User: The target is a thioredoxin, a thiol reductase from Paenibacillus.

Target sequence: MQELTEQQALELASQSGEAAAIYIYTPLCGTCRMGRRMLETALPLLPDHMTYALNINFAPRFVQAYEITSVPCLIVFEAWRVKSPRMLYRMESVQRILEHIRSVIV

Starting minibinder, 74 residues: NDFEEFEFPENDEKSRELAELVNFLLRFVVETGDLRLLRGVRIIINAAAESGEVEKAEKARRYLAEVEKKLRAQ

Predicted starting complex, target first:
Amino acid sequence: MQELTEQQALELASQSGEAAAIYIYTPLCGTCRMGRRMLETALPLLPDHMTYALNINFAPRFVQAYEITSVPCLIVFEAWRVKSPRMLYRMESVQRILEHIRSVIV
Amino acid sequence: NDFEEFEFPENDEKSRELAELVNFLLRFVVETGDLRLLRGVRIIINAAAESGEVEKAEKARRYLAEVEKKLRAQ
Repeated sequence: MQELTEQQALELASQSGEAAAIYIYTPLCGTCRMGRRMLETALPLLPDHMTYALNINFAPRFVQAYEITSVPCLIVFEAWRVKSPRMLYRMESVQRILEHIRSVIV
Repeated sequence: NDFEEFEFPENDEKSRELAELVNFLLRFVVETGDLRLLRGVRIIINAAAESGEVEKAEKARRYLAEVEKKLRAQ
């Protein structure tokens, strides 16, 4: 899963053309490590090059711009960025993660 | 604008790492003048609490509240 810089995340979030998912985390967060393992289990069942990670220790502007309230957070963007992005904060299962990401894959 | 650095009385590695991160991000807030960026600092402090560092997180929250008051009063 590719790590983004803050600038890369901001550009990805604003670009249209392809759906994207960003896993938002900090290394200080125990539930983030568990959520990351679940997300990594889901990755083979998703298209290549659509799911990324962002460490909020170095992303204060992204957190503010998208009004992130807690970590972990899986934010998903539809291809044309017409609808507002959607956040998932409770990584309860691999199935829930897949449903969330697949909701922006038409 | 002077800015007193946050520190814990404990001298362990986790205490130093959290304090350094809080101070780094707050310096960024002060330099940009954008108080909305405090949101990220709050999330990081809350993540520390969820990982079992509840007392350290509480002290950091109090410090953050004092810094925010000073910045809004300017």

How does this design sit on the target?

Reply: It uses two helices. On the first, binder Leu21 meets target Asn57, and binder Phe28 meets target Pro60 and Arg61. On the second, binder Arg36, Leu37 and Arg39 lie along the target helix around Gln64, while binder Ile43 and Ile44 cover loops around target Ile56. Binder Ala47 and Ser51 reach the target's Leu28 to Gly30 stretch. Every structure and outcome here is computed, and none is measured.

User: Taking that as the incumbent, the best design so far, what does the binder swap Leu37Asp do?

Reply: Leu37 rests against target Pro60, Arg61 and Gln64. Predicted binding is far weaker with aspartate, and the binder can no longer be placed reliably. A short, charged side chain probably cannot replace leucine's nonpolar packing.

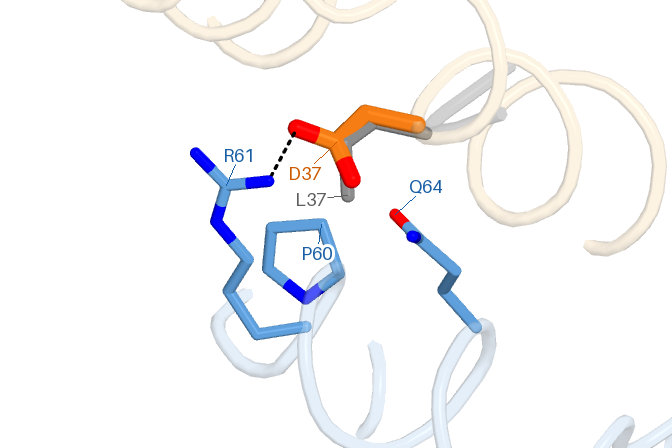
Leu37Asp beside target Pro60, Arg61 and Gln64, with the old side chain gray, the new one orange and target residues blue. The close-ups each come from a single predicted structure, whose polar contacts are dashed; the text follows the consensus of the predictions, so the two can differ.

User: What about Ser51Tyr?

Reply: Ser51 hydrogen-bonds to the backbone of target Leu28 and Gly30. This design scores far below the incumbent and has no dependable bound arrangement. Tyrosine is probably too long to put its hydroxyl where serine's sits.

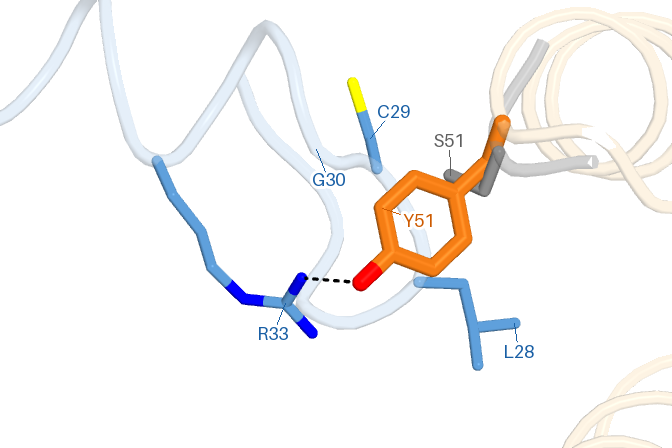
Ser51Tyr near target Leu28, Cys29 and Gly30.

User: And Phe24Tyr?

Reply: Phe24, on the first helix, has no consistent contact with the target. The swap is predicted to improve binding greatly, making this design the incumbent. Tyr24 lies against target Phe58, while binder Phe28 eases away from target Pro60. The new pairing of aromatic rings probably supplies the gain.

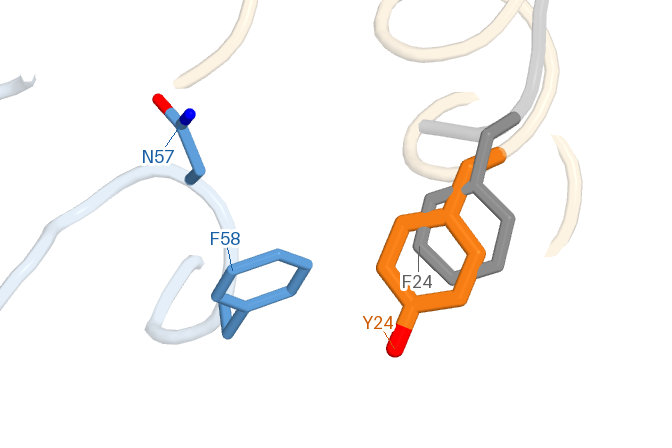
Phe24Tyr with target Asn57 and Phe58.

User: How does Leu25Asn fare?

Reply: In the incumbent, Leu25 touches target Pro60. The predicted effect is strongly negative. Asn25 hydrogen-bonds to the backbone of target Asn57 and binder Phe28 returns to target Pro60, but binder Ala47 loses target Cys29. The polar bond apparently fails to repay the loss of leucine's hydrophobic surface.

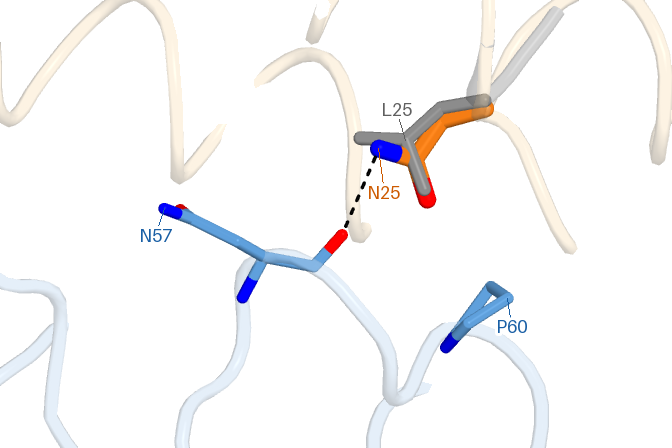
Leu25Asn with target Asn57 and Pro60.

User: What happens with Phe28Met?

Reply: Binder Phe28 only grazes target Pro60 at this stage. Predicted binding is essentially unchanged, so the incumbent stays. Methionine settles against that proline, perhaps just making up for the ring it replaces.

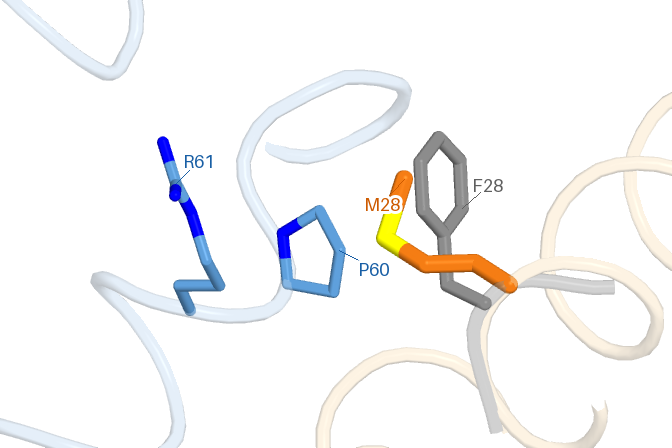
Phe28Met beside target Pro60 and Arg61.

User: And Leu21Ala?

Reply: Leu21 sits against target Asn57. The design scores above the incumbent and replaces it. Alanine keeps that contact, and binder Leu18, Leu25 and Phe28 now reach target Leu28, Asn57 and Pro60, respectively. Removing bulk seems to let the first helix seat more closely.

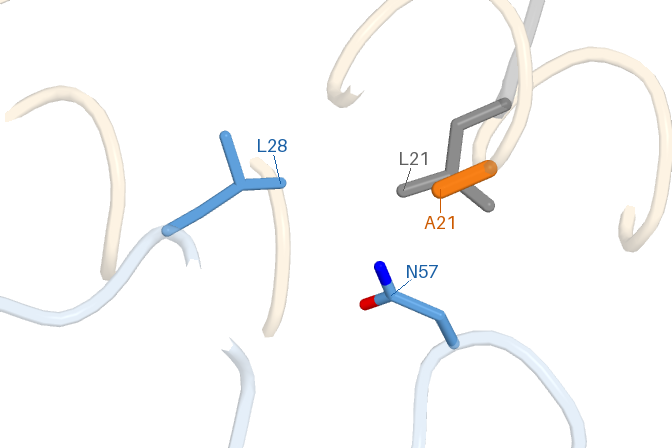
Leu21Ala with target Leu28 and Asn57.

User: What does Leu37Trp do?

Reply: Leu37 still lies on target Pro60, Arg61 and Gln64. The swap is predicted to impair binding. Tryptophan touches the same residues and binder Glu20 gains target Phe58, but binder Arg36 loses target Gln64. The large ring may disturb a fit that suits leucine.

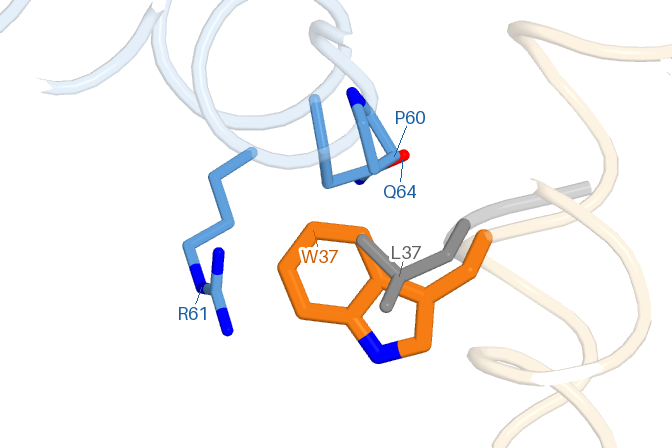
Leu37Trp beside target Pro60, Arg61 and Gln64.

User: How about Glu17Leu?

Reply: Glu17, on the first helix, touches target Pro27 and Leu28 and hydrogen-bonds to target Asn57. The design scores about level with the incumbent and is not kept. Leucine retains only the contact with target Leu28, suggesting that the hydrogen bond brings little net benefit.

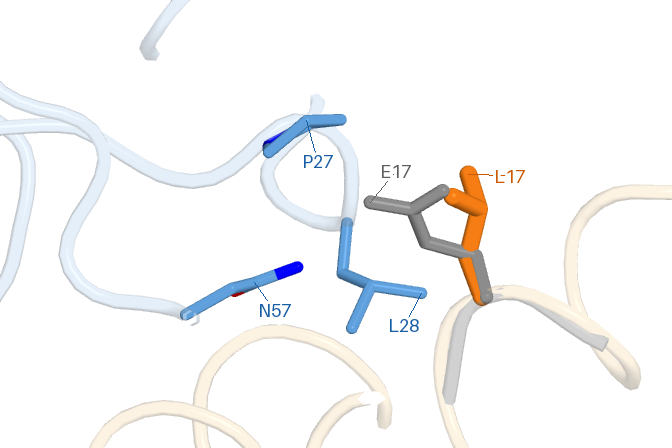
Glu17Leu with target Pro27, Leu28 and Asn57.

User: And Ala47Gly?

Reply: Ala47 nestles against target Cys29. Predicted binding is weaker with glycine, which merely brushes target Leu28 and Cys29. Losing the methyl group probably costs packing, and glycine may also loosen the helix.

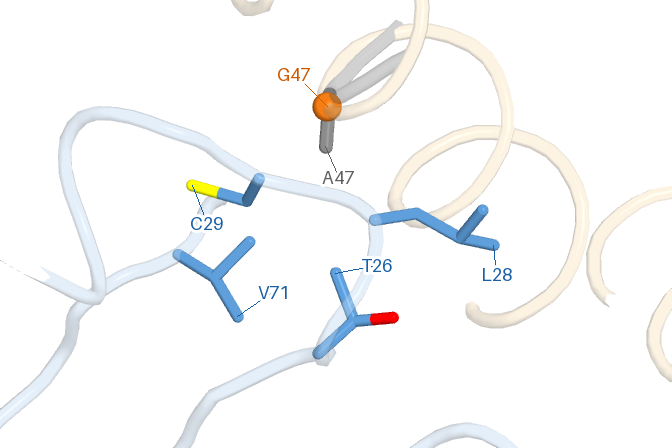
Ala47Gly near target Thr26, Leu28, Cys29 and Val71.

User: What comes of Leu37Arg?

Reply: The leucine spans target Pro60, Arg61 and Gln64. Here the predicted effect is negative. Arginine touches and hydrogen-bonds to Gln64 but leaves the rest of that patch. Binder Arg39 loses its own bond to Gln64, and binder Ile43 loses target Ile68. Alongside aspartate and tryptophan, this suggests that the site prefers a medium-sized nonpolar side chain.

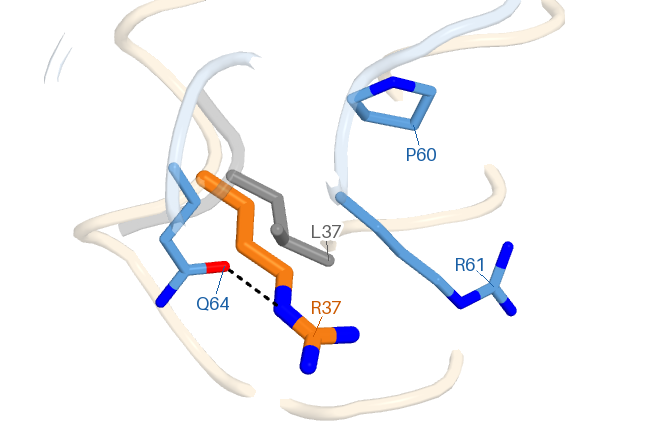
Leu37Arg beside target Pro60, Arg61 and Gln64.

User: What about Glu17Tyr?

Reply: Glu17 contacts target Pro27, Leu28 and Asn57. The predicted effect is neutral, so glutamate stays. Tyrosine keeps those partners and adds a hydrogen bond to target Thr26. Binder Lys14 and Ala48 gain target Leu28, while binder Leu18 and Ser51 lose their links to it and binder Ala21 leaves target Asn57. The gains and losses may cancel.

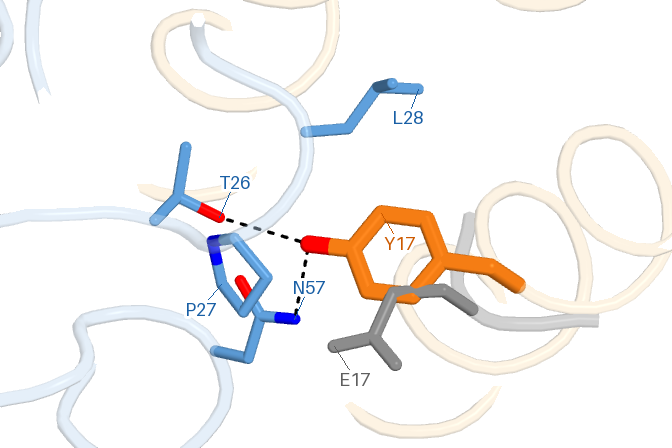
Glu17Tyr with target Thr26, Pro27, Leu28 and Asn57.

User: And Ile44Trp?

Reply: Ile44 lies on target Ile56 and Asn57. This design scores far below the incumbent. Tryptophan keeps both contacts, and binder Glu20 and Tyr24 gain others around target Phe58. However, binder Leu25, Phe28 and Arg36 part from target Asn57, Pro60 and Gln64, respectively. Bulk at the center probably shifts both helices out of their best fit.

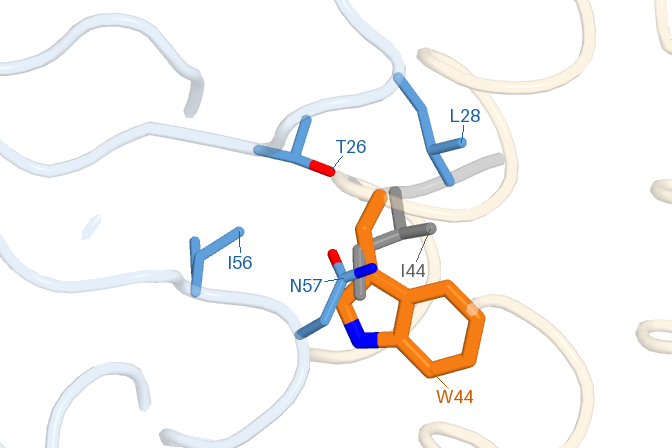
Ile44Trp near target Thr26, Leu28, Ile56 and Asn57.

User: How does Leu25Phe do?

Reply: Leu25 now touches target Asn57 and Pro60. Predicted binding is about the same, and the incumbent holds. Phenylalanine keeps both partners, while the first helix gains contacts and binder Arg36 and Arg39 shed some. Given the asparagine result, hydrophobic character seems to matter more here than exact shape.

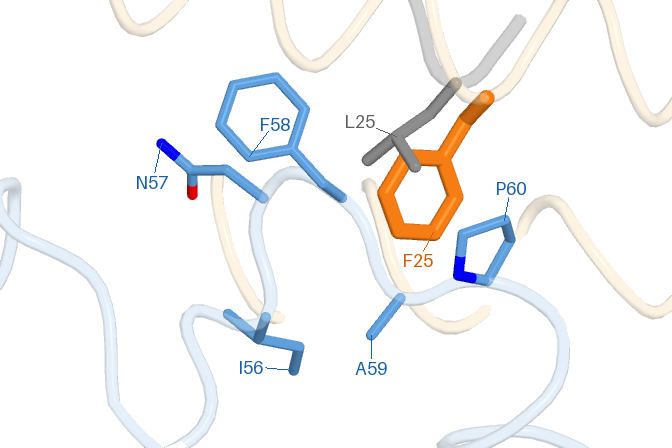
Leu25Phe with target Asn57, Phe58 and Pro60.

User: What about Ala48Gly?

Reply: Ala48, on the second helix, only skims target Leu28. The swap is predicted to impair binding. Glycine skims it too, so the contacts offer no explanation. A less stable helix is one possibility.

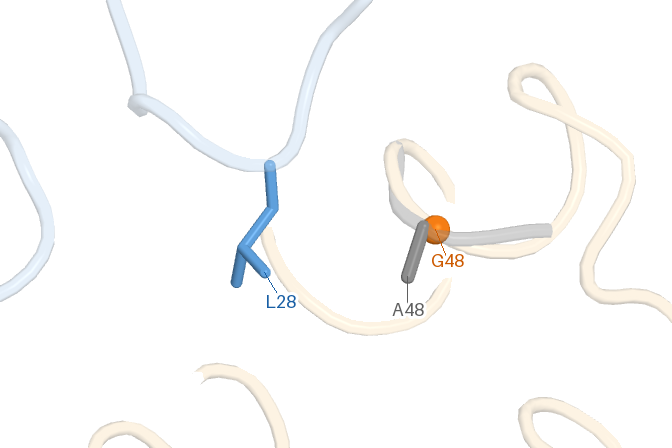
Ala48Gly beside target Leu28.

User: And Ala47Arg?

Reply: Ala47's partner is target Cys29. With arginine, the design scores below the incumbent. The longer side chain also reaches target Thr26 and Val71, hydrogen-bonding to the latter's backbone. Among other shifts, binder Ser51 loses its bond to target Leu28 and binder Ile43 loses target Ile68. Arginine may crowd a spot that glycine underfills.

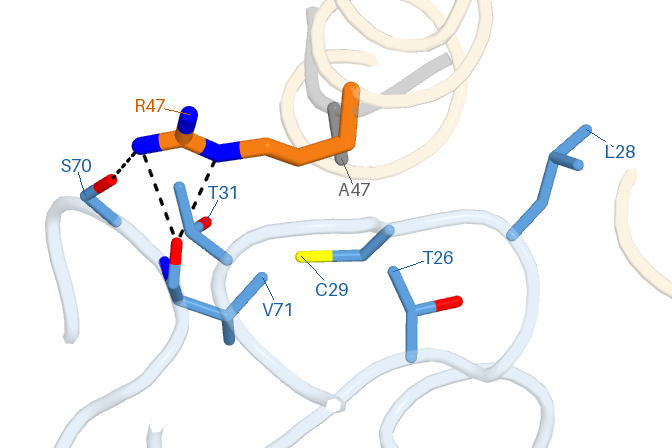
Ala47Arg near target Thr26, Cys29 and Val71.

User: What does Tyr24Phe do?

Reply: Tyr24 leans on target Phe58. Predicted binding hardly changes, so tyrosine stays. Phenylalanine now holds the same contact, which it lacks in the starting design. The only sequence difference from that design is Leu21Ala, which may let either ring reach its partner, leaving the hydroxyl dispensable.

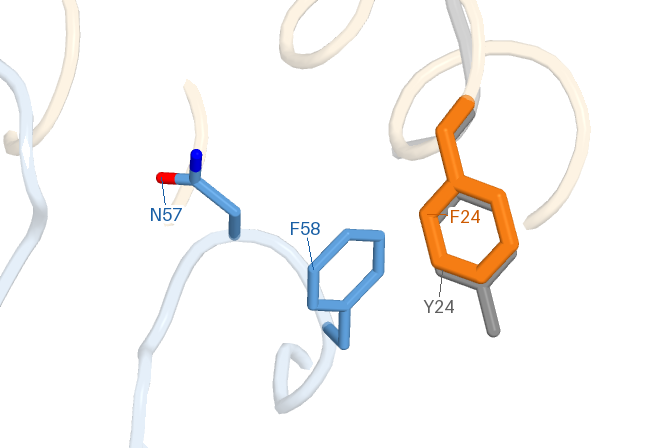
Tyr24Phe with target Asn57 and Phe58.

User: How about Phe28Val?

Reply: In the incumbent, binder Phe28 touches target Pro60 and Arg61. Predicted binding is stronger with valine, and this design becomes the incumbent. Valine keeps only the proline contact, so the contacts alone do not explain the gain. A compact side chain may fit more easily than phenylalanine or methionine.

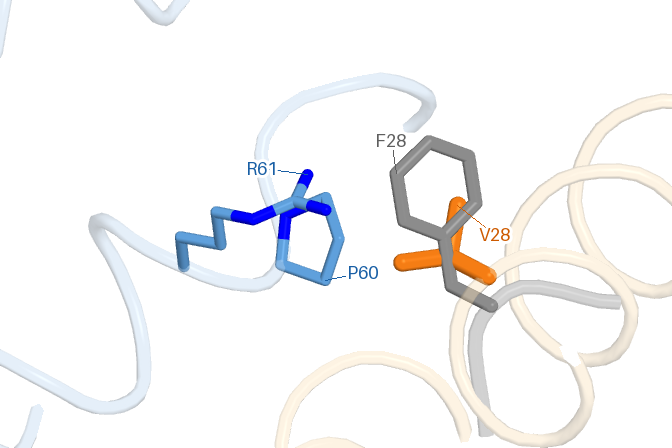
Phe28Val beside target Pro60 and Arg61.

User: Which design is best overall?

Reply: The one carrying Leu21Ala, Phe24Tyr and Phe28Val. Its predicted binding is far stronger than the starting design's, and its interface is modelled with confidence.

Its sequence: NDFEEFEFPENDEKSRELAEAVNYLLRVVVETGDLRLLRGVRIIINAAAESGEVEKAEKARRYLAEVEKKLRAQ

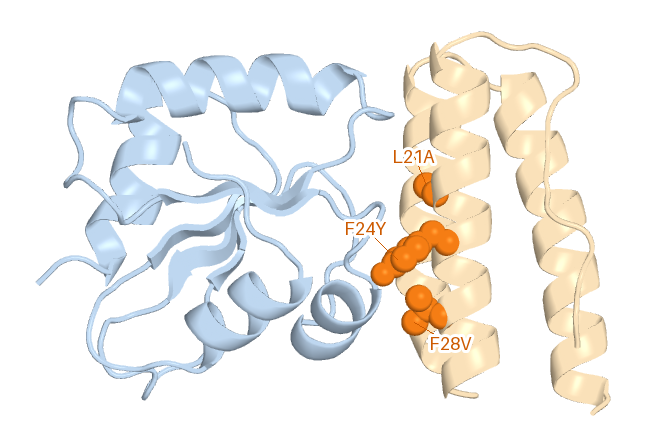
The final complex, with the target pale blue, the binder pale orange and side chains that differ from the start as orange spheres.

User: What does this target want from a binder?

Reply: The predictions favor a closely fitted, mostly nonpolar face with hydrogen bonds at its edges. On the second helix, that means binder Leu37 against target Pro60, Arg61 and Gln64, binder Ile44 on target Ile56 and Asn57, binder Ala47 on target Cys29, and the binder's small Ser51 bonded to the nearby target backbone. Binder Arg39 and Ile43 also make broad contact, though no swap tests them.

On the first helix, they favor a small residue at binder position 21, an aromatic ring at 24 that reaches target Phe58, a hydrophobic side chain at 25, and compact valine at 28 against target Pro60. Binder position 17 accepts glutamate, leucine or tyrosine.

They disfavor charge at binder position 37, polar asparagine at 25, bulky replacements at 37, 44, 47 and 51, and glycine at 47 or 48. Extra contacts or hydrogen bonds are not expected to help when they come at the expense of the surrounding fit.